Student: How does a binder grip a site crowded with arginine and lysine, where hydrophobic side chains lie among the positive charges? The target is an LTXXQ motif family protein from Dokdonia, and the binder is a 91-residue miniprotein.

Target: MKHILTMVILCMTITVSAQRGRDGGRMQLSAEQQATLQTKKMTLALDLNDQQANKVYTIQLEQAKKRKAFIAERKKQDRPELTKEQRFELEEKKLDNMIAVQKEMKAILTADQFEKWRKIKLKRQQKGKRKHHRRR

Starting binder: GEEQFNELSEMVQFGAPVDDIVDLIIELSRTDPPQRVKNELLDILGPMELDELQDLVDALEDRHEDDPGNENIYTAFFLVRLVRYEMAIFQ

This is the structural model for those sequences.
Amino acid sequence: MKHILTMVILCMTITVSAQRGRDGGRMQLSAEQQATLQTKKMTLALDLNDQQANKVYTIQLEQAKKRKAFIAERKKQDRPELTKEQRFELEEKKLDNMIAVQKEMKAILTADQFEKWRKIKLKRQQKGKRKHHRRR
Amino acid sequence: GEEQFNELSEMVQFGAPVDDIVDLIIELSRTDPPQRVKNELLDILGPMELDELQDLVDALEDRHEDDPGNENIYTAFFLVRLVRYEMAIFQ
Repeated sequence: MKHILTMVILCMTITVSAQRGRDGGRMQLSAEQQATLQTKKMTLALDLNDQQANKVYTIQLEQAKKRKAFIAERKKQDRPELTKEQRFELEEKKLDNMIAVQKEMKAILTADQFEKWRKIKLKRQQKGKRKHHRRR
Repeated sequence: GEEQFNELSEMVQFGAPVDDIVDLIIELSRTDPPQRVKNELLDILGPMELDELQDLVDALEDRHEDDPGNENIYTAFFLVRLVRYEMAIFQ
């Protein structure tokens, strides 16, 4: 009996450990944890029901994995200047991803929820641009 | 070190005040190699929205302007700007 209880406790700790991020096992949020928190923030902002939240979680998980992969790739970069073609390709990839996510959100959200989501997303992107850029 | 990076991660997750986050980043720039700080900041700050990253950049710019000879402030300012720049490519 004591060995069975010990195995149950160990399985619980293994399950928690499986939520660790793939980026070297640091104390940072895993892709799954990031997706969980982003989905709960969206649930509060948009009043998602459980079915919507589950579908949004899948999208957020994929985005968190892409973000982590992007970060891992940028950590490998020495400091080469991006060519004009490289900058175009990165911007195109970013916009393609945003279009794909918007299409998926439109399929999940009601019209009112989608309009609110799109306004929030666009506002955050506009605010995040460097309006005080000093160099030309 | 490792414990301060974990603390920074929690502060960012909990939405700690910008000045508290910036103070810890400046301290990390003093105590840890810049390449390590850069890589950790990409991991810790990378999930933030661009407007939140800009708030950190603005606070560090103010700190740098108030104390321009402080290399730790300058390093923190440079690294957070670099993280924001990199994440603007993704987002």

Tutor: We can follow charge and packing together, comparing each variant with the incumbent, the best design so far. All structures and binding outcomes here are computed predictions, not measurements.

Student: What do E40Q in helix 3 and F90L in helix 5 do?

Tutor: The variant ranks lower. Neutral Q40 gives up a salt bridge to target R26 and rests against M27. L90 keeps target R67 and F70 but loses K66. The pose shifts, and binder E2 loses its R26 bridge too. Either substitution could be responsible.

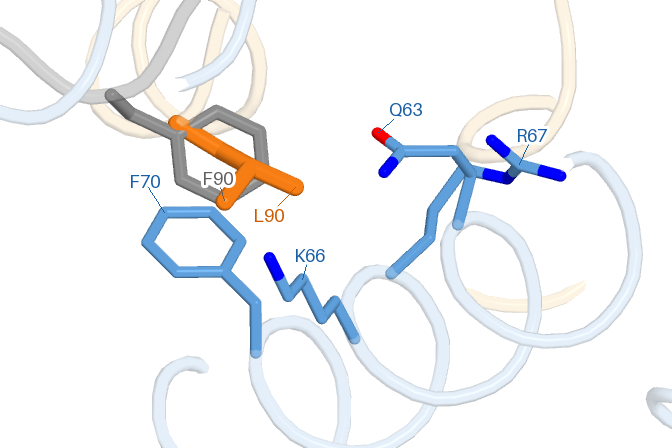
F90L beside target K66, R67 and F70, with the old side chain gray, the new one orange and target residues blue. Each close-up shows one of several predicted models, with close polar atoms joined by dashes; some don't hold up in repeat predictions, and the text doesn't count them.

Student: And Q13F in helix 1 with Y85F in helix 5?

Tutor: That pair is predicted to bind worse. In a shifted pose, F13 keeps target L29 and adds M27, while position 85, without its hydroxyl, loses a faint contact with target L82. The added hydrophobic contact evidently isn't enough.

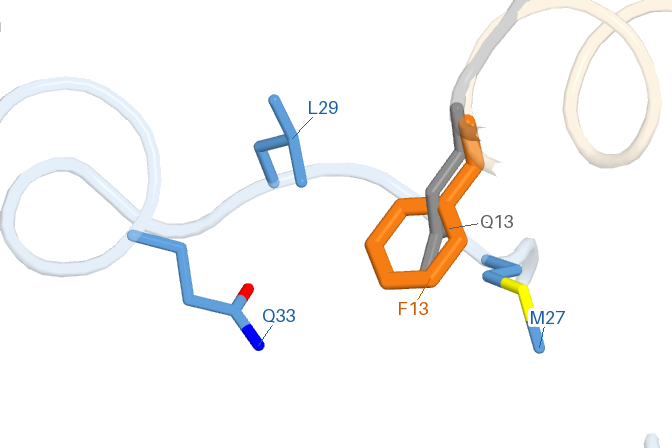
Q13F near target M27 and L29, with the old binder laid onto the new pose.

Student: What about E2M in helix 1 and the loop substitution E49D?

Tutor: The ranking hardly moves. Methionine forfeits the salt bridge to target R26, while aspartate, shorter but still acidic, keeps the one to target R124 as the pose shifts. The starting design remains the incumbent.

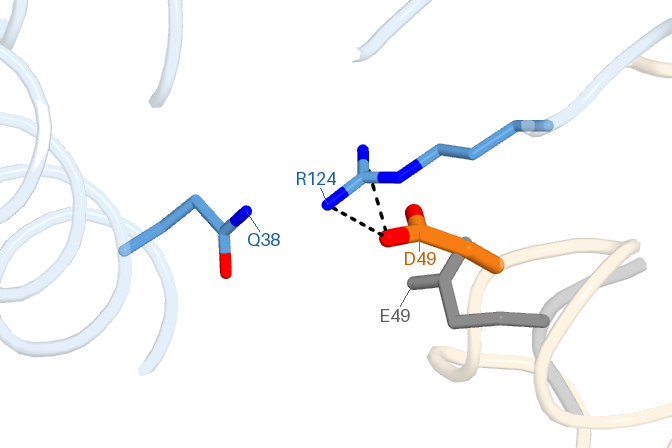
E49D with target Q38 and R124.

Student: How does L42E in helix 3 fare?

Tutor: It ranks far lower. Leucine lies against target K75, and with glutamate the binder has no reliable placement. An acid beside lysine sounds attractive, but lysine also has a hydrocarbon stem, and this position probably needs nonpolar packing.

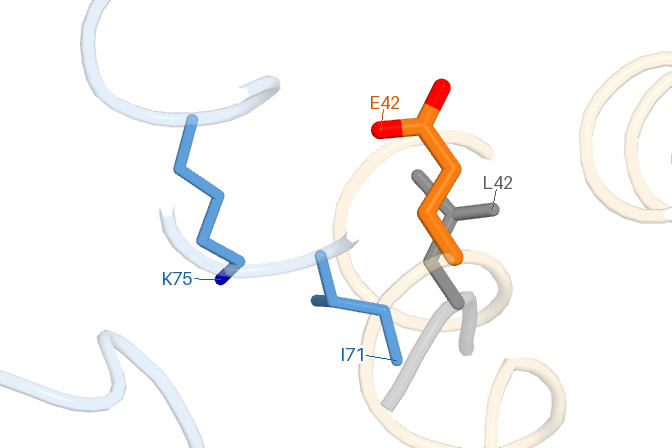
L42E with target I71 and K75.

Student: And K38Y in the same helix?

Tutor: Predicted binding is worse. Lysine only grazes target R74 and Q77, and tyrosine finds no lasting partner. The binder shifts and gains contacts elsewhere, so the contacts don't readily explain the decline.

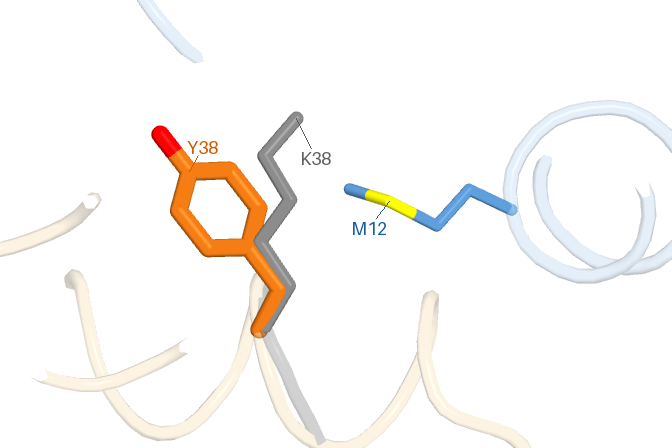
K38Y with target M12, the old binder overlaid on the new pose.

Student: What happens with P47N, in the loop after helix 3, and I89V in helix 5?

Tutor: This variant is predicted to bind better, and both substitutions carry forward. Proline simply rests on target Q34, whereas asparagine's amide hydrogen-bonds to Q34 and the M27 backbone. The smaller V89 leaves target F70, keeps L90, and adds K93, K94 and a backbone hydrogen bond to N97. The new pose sheds some contacts but lets binder K38 bond to the backbone of target R74, near that arginine's positive charge. The credit can't be divided between the substitutions.

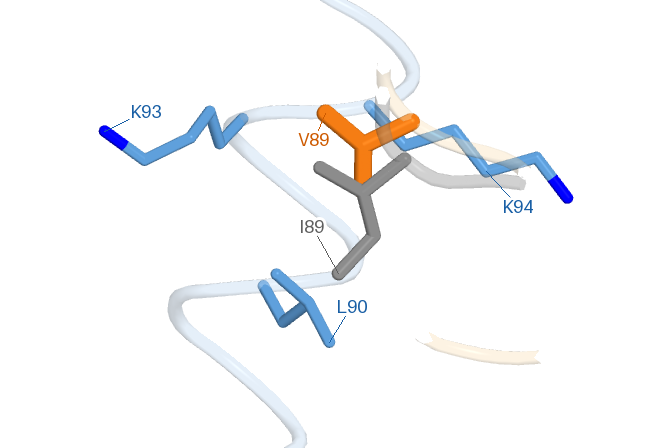
I89V among target L90, K93 and K94, with the old binder laid onto the new pose.

Student: What about the binder's L82V, in helix 5?

Tutor: It ranks far below the new incumbent. Leucine nestles against target P80 and L82, while valine only brushes R74 and P80. Both are hydrophobic, so reach probably matters at this target loop.

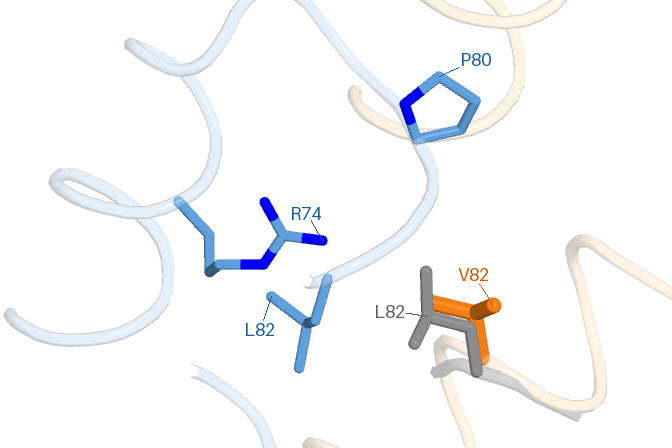
Binder L82V with target R74, P80 and L82.

Student: And E40Q with D43W, both in helix 3?

Tutor: The pair is predicted to bind far worse. Binder E40 and D43 form salt bridges with target R26 and K75 respectively, and the variant has no dependable pose. Lost charge, tryptophan's bulk or both could be the cause.

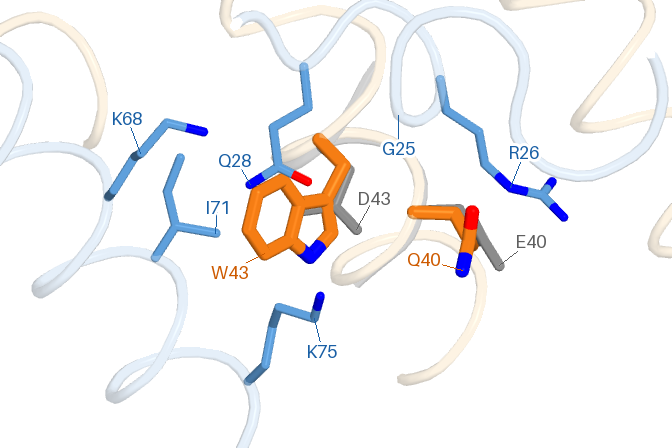
D43W and E40Q near target R26, Q28 and K75, with the variant laid onto the earlier design's pose.

Student: What do K38E and V89I do together?

Tutor: They rank far lower. In the incumbent, K38 hydrogen-bonds to the backbone of target R74 and Q77, and V89 sits against target L90, K93 and K94. The variant can't be placed with confidence. Isoleucine is tolerated in the starting design, which casts suspicion on the glutamate without isolating it.

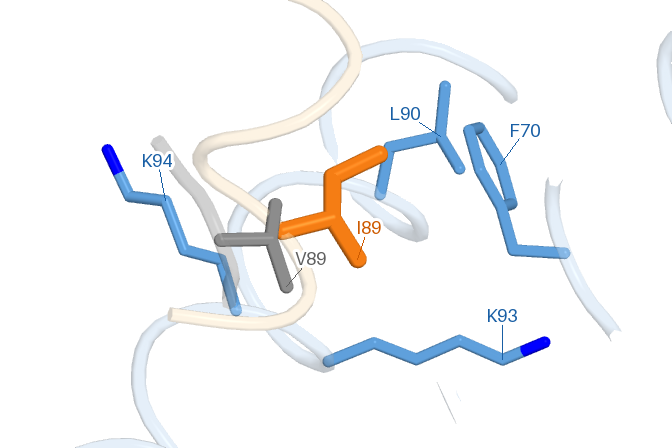
V89I with target F70, L90, K93 and K94.

Student: And K38H alone?

Tutor: It ranks higher and becomes the incumbent. Histidine gives up lysine's backbone hydrogen bonds but lies against target R74 and P80, and binder E61 and D62 gain salt bridges to target R134. A compact, mostly neutral ring may fit here while easing repulsion from R74. Removing the positive charge can't be the whole story, since the tyrosine and glutamate variants do that too.

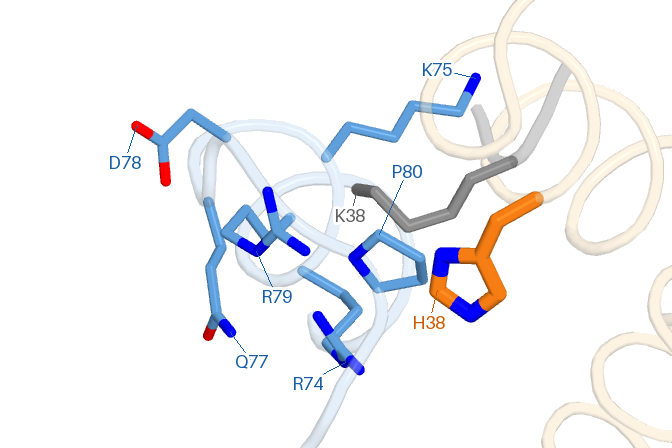
K38H with target R74, Q77 and P80.

Student: How about Y85K and V89E in helix 5?

Tutor: Predicted binding is far worse. Y85 contacts target L82 and L90 and hydrogen-bonds to the R87 backbone, while lysine holds nothing steadily. E89 leaves valine's partners for target F70 and a salt bridge to R74 as the pose shifts. This patch seems to prefer uncharged packing, even with a new bridge on offer.

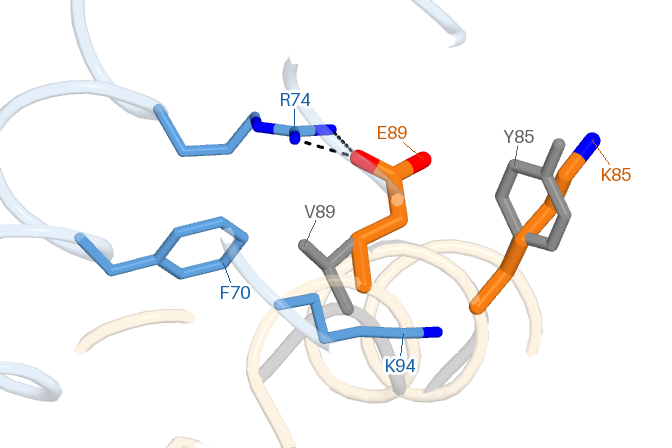
V89E and Y85K with target F70, R74 and K94, the old binder overlaid on the new pose.

Student: What does F5H in helix 1 do?

Tutor: It ranks lower. Phenylalanine lies against target R26, but histidine makes no stable contact, and binder S9 and E40 lose their interactions with R26 too. The phenyl ring, a good partner for a cation, may help position that arginine.

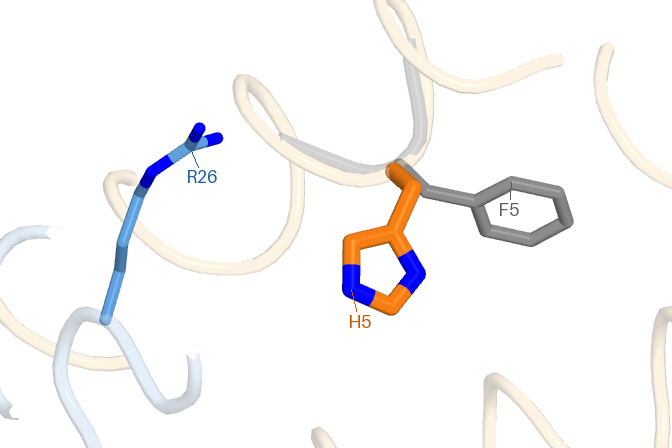
F5H with target R26.

Student: And I44V in helix 3?

Tutor: It ranks about level, so the incumbent keeps isoleucine. Both side chains reach target R26, suggesting that the extra carbon is dispensable. The pose shifts and the bridges to target R134 disappear, which cautions against giving them much weight.

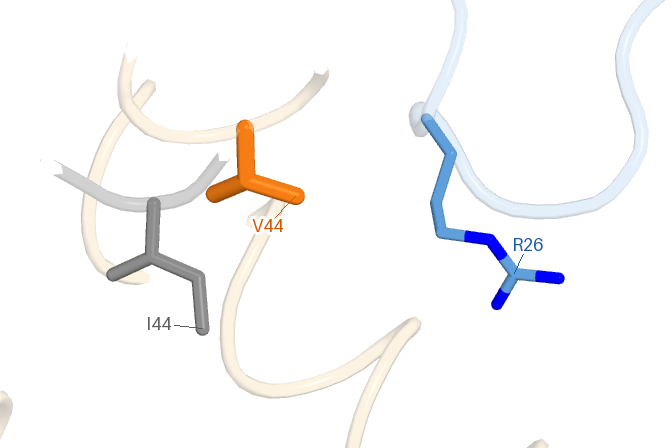
I44V with target R26.

Student: What about Q35D in helix 3 with L50I in helix 4?

Tutor: The variant is predicted to bind worse. Glutamine hydrogen-bonds to the backbone of target Q77 and R79, whereas aspartate just skims D78 and P80. It is shorter, lacks the amide donor and may be repelled by D78. Position 50 stays marginal near target R124, though its share is unknown.

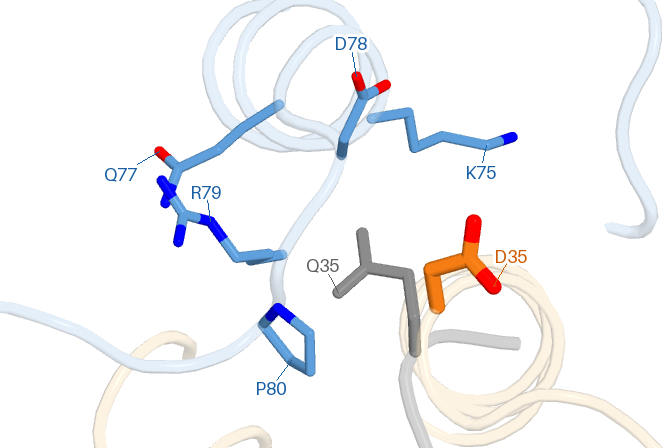
Q35D with target Q77, D78, R79 and P80.

Student: And Q91F, at the binder's C-terminus?

Tutor: That ranks lower. The backbone hydrogen bond to target K121 survives, and the ring adds contact with target R67. The bridges to target R134 go, but I44V loses those without penalty, so the cause is unclear.

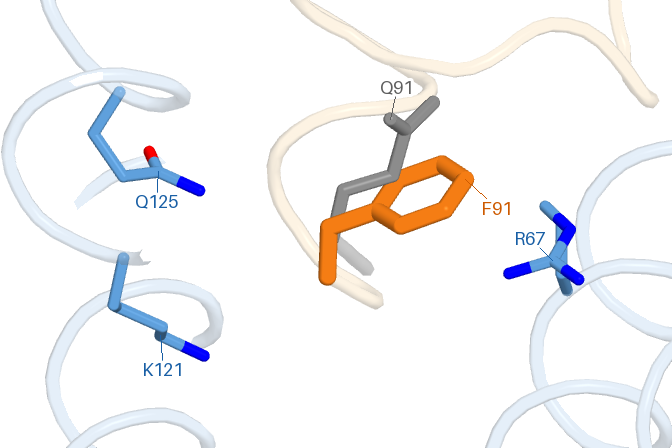
Q91F with target R67, K121 and Q125.

Student: How does E40Q fare alongside L50P?

Tutor: It falls below the incumbent. Q40 trades the salt bridge to target R26 for a glancing contact, and binder F5 loses R26 as the pose shifts. P50 sits more firmly on target R124 than leucine does, but proline may disturb helix 4. Every variant containing E40Q ranks lower, though none tests it alone.

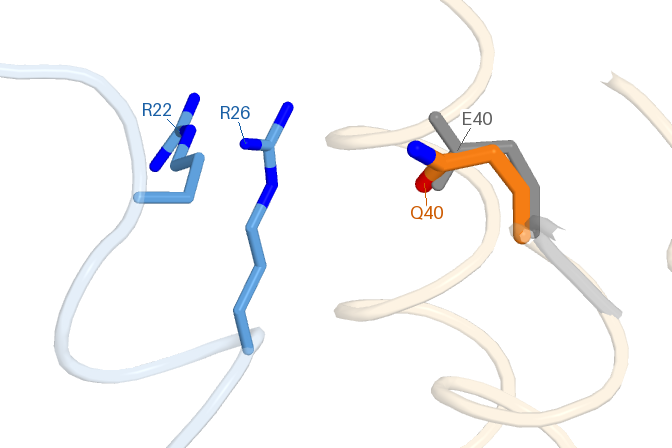
E40Q with target R22 and R26.

Student: What about D58P in helix 4?

Tutor: It is predicted to bind worse. Aspartate lightly touches target G128 and R134, and proline has no consistent partner. Other contacts rearrange, with binder R84 losing its hydrogen bond to the target R124 backbone. Proline lacks the backbone NH that a helix uses, so the cost may be structural.

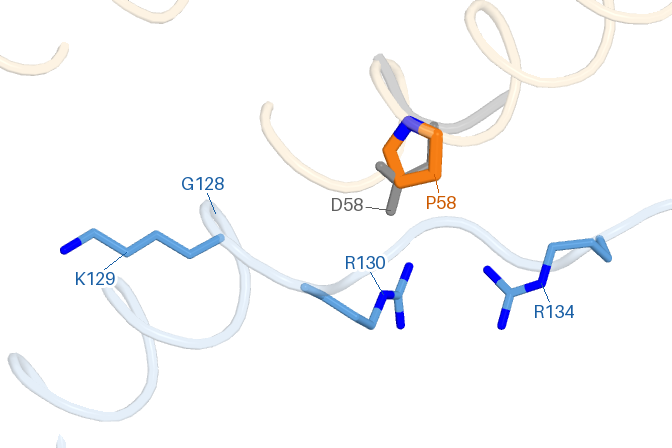
D58P with target G128 and R134.

Student: And N6S in helix 1 with L50Y?

Tutor: This pair ranks lower. Asparagine hydrogen-bonds to target R26, which the shorter serine scarcely reaches, and binder F5 also loses R26 in the shifted pose. Y50, despite its size, only grazes target R124. A looser hold on R26 is plausible, but the two effects aren't separated.

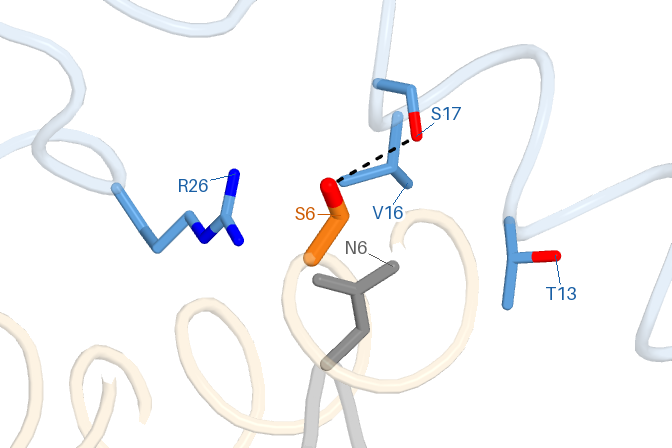
N6S with target T13, V16, S17 and R26.

Student: Which design comes out best overall?

Tutor: The one carrying P47N, I89V and K38H. It ranks far above the start, and its interface is predicted with confidence.

Final binder: GEEQFNELSEMVQFGAPVDDIVDLIIELSRTDPPQRVHNELLDILGNMELDELQDLVDALEDRHEDDPGNENIYTAFFLVRLVRYEMAVFQ

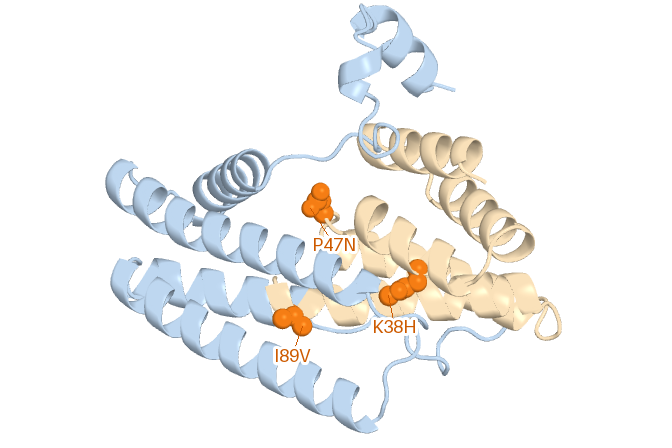
The final complex, with the target pale blue, the binder pale orange and side chains that differ from the start as orange spheres.

Student: So what does this target want from a binder?

Tutor: The predictions favor well-fitted hydrophobic packing with acids around it. On binder helix 5, that means leucine's reach at 82 and, on evidence from paired substitutions, tyrosine at 85 and valine at 89, together covering target P80, L82 and L90. Binder M87 and F90 cover target R67 and F70. Helix 3 does best with nonpolar L42 and compact H38 beside target R74.

Binder F5, N6 and E40 offer target R26 a ring, a hydrogen bond and a negative charge. Binder D43, E49 and E86 pair with other basic residues, while the amides of Q35 and N47 supply hydrogen bonds.

The predictions disfavor charges at the packing positions, a shorter side chain at 82, and variants that put proline in helix 4 or remove the ring, amide or acid at 5, 6 or 40. Even on this positive target, an added acid is no guarantee of better predicted binding.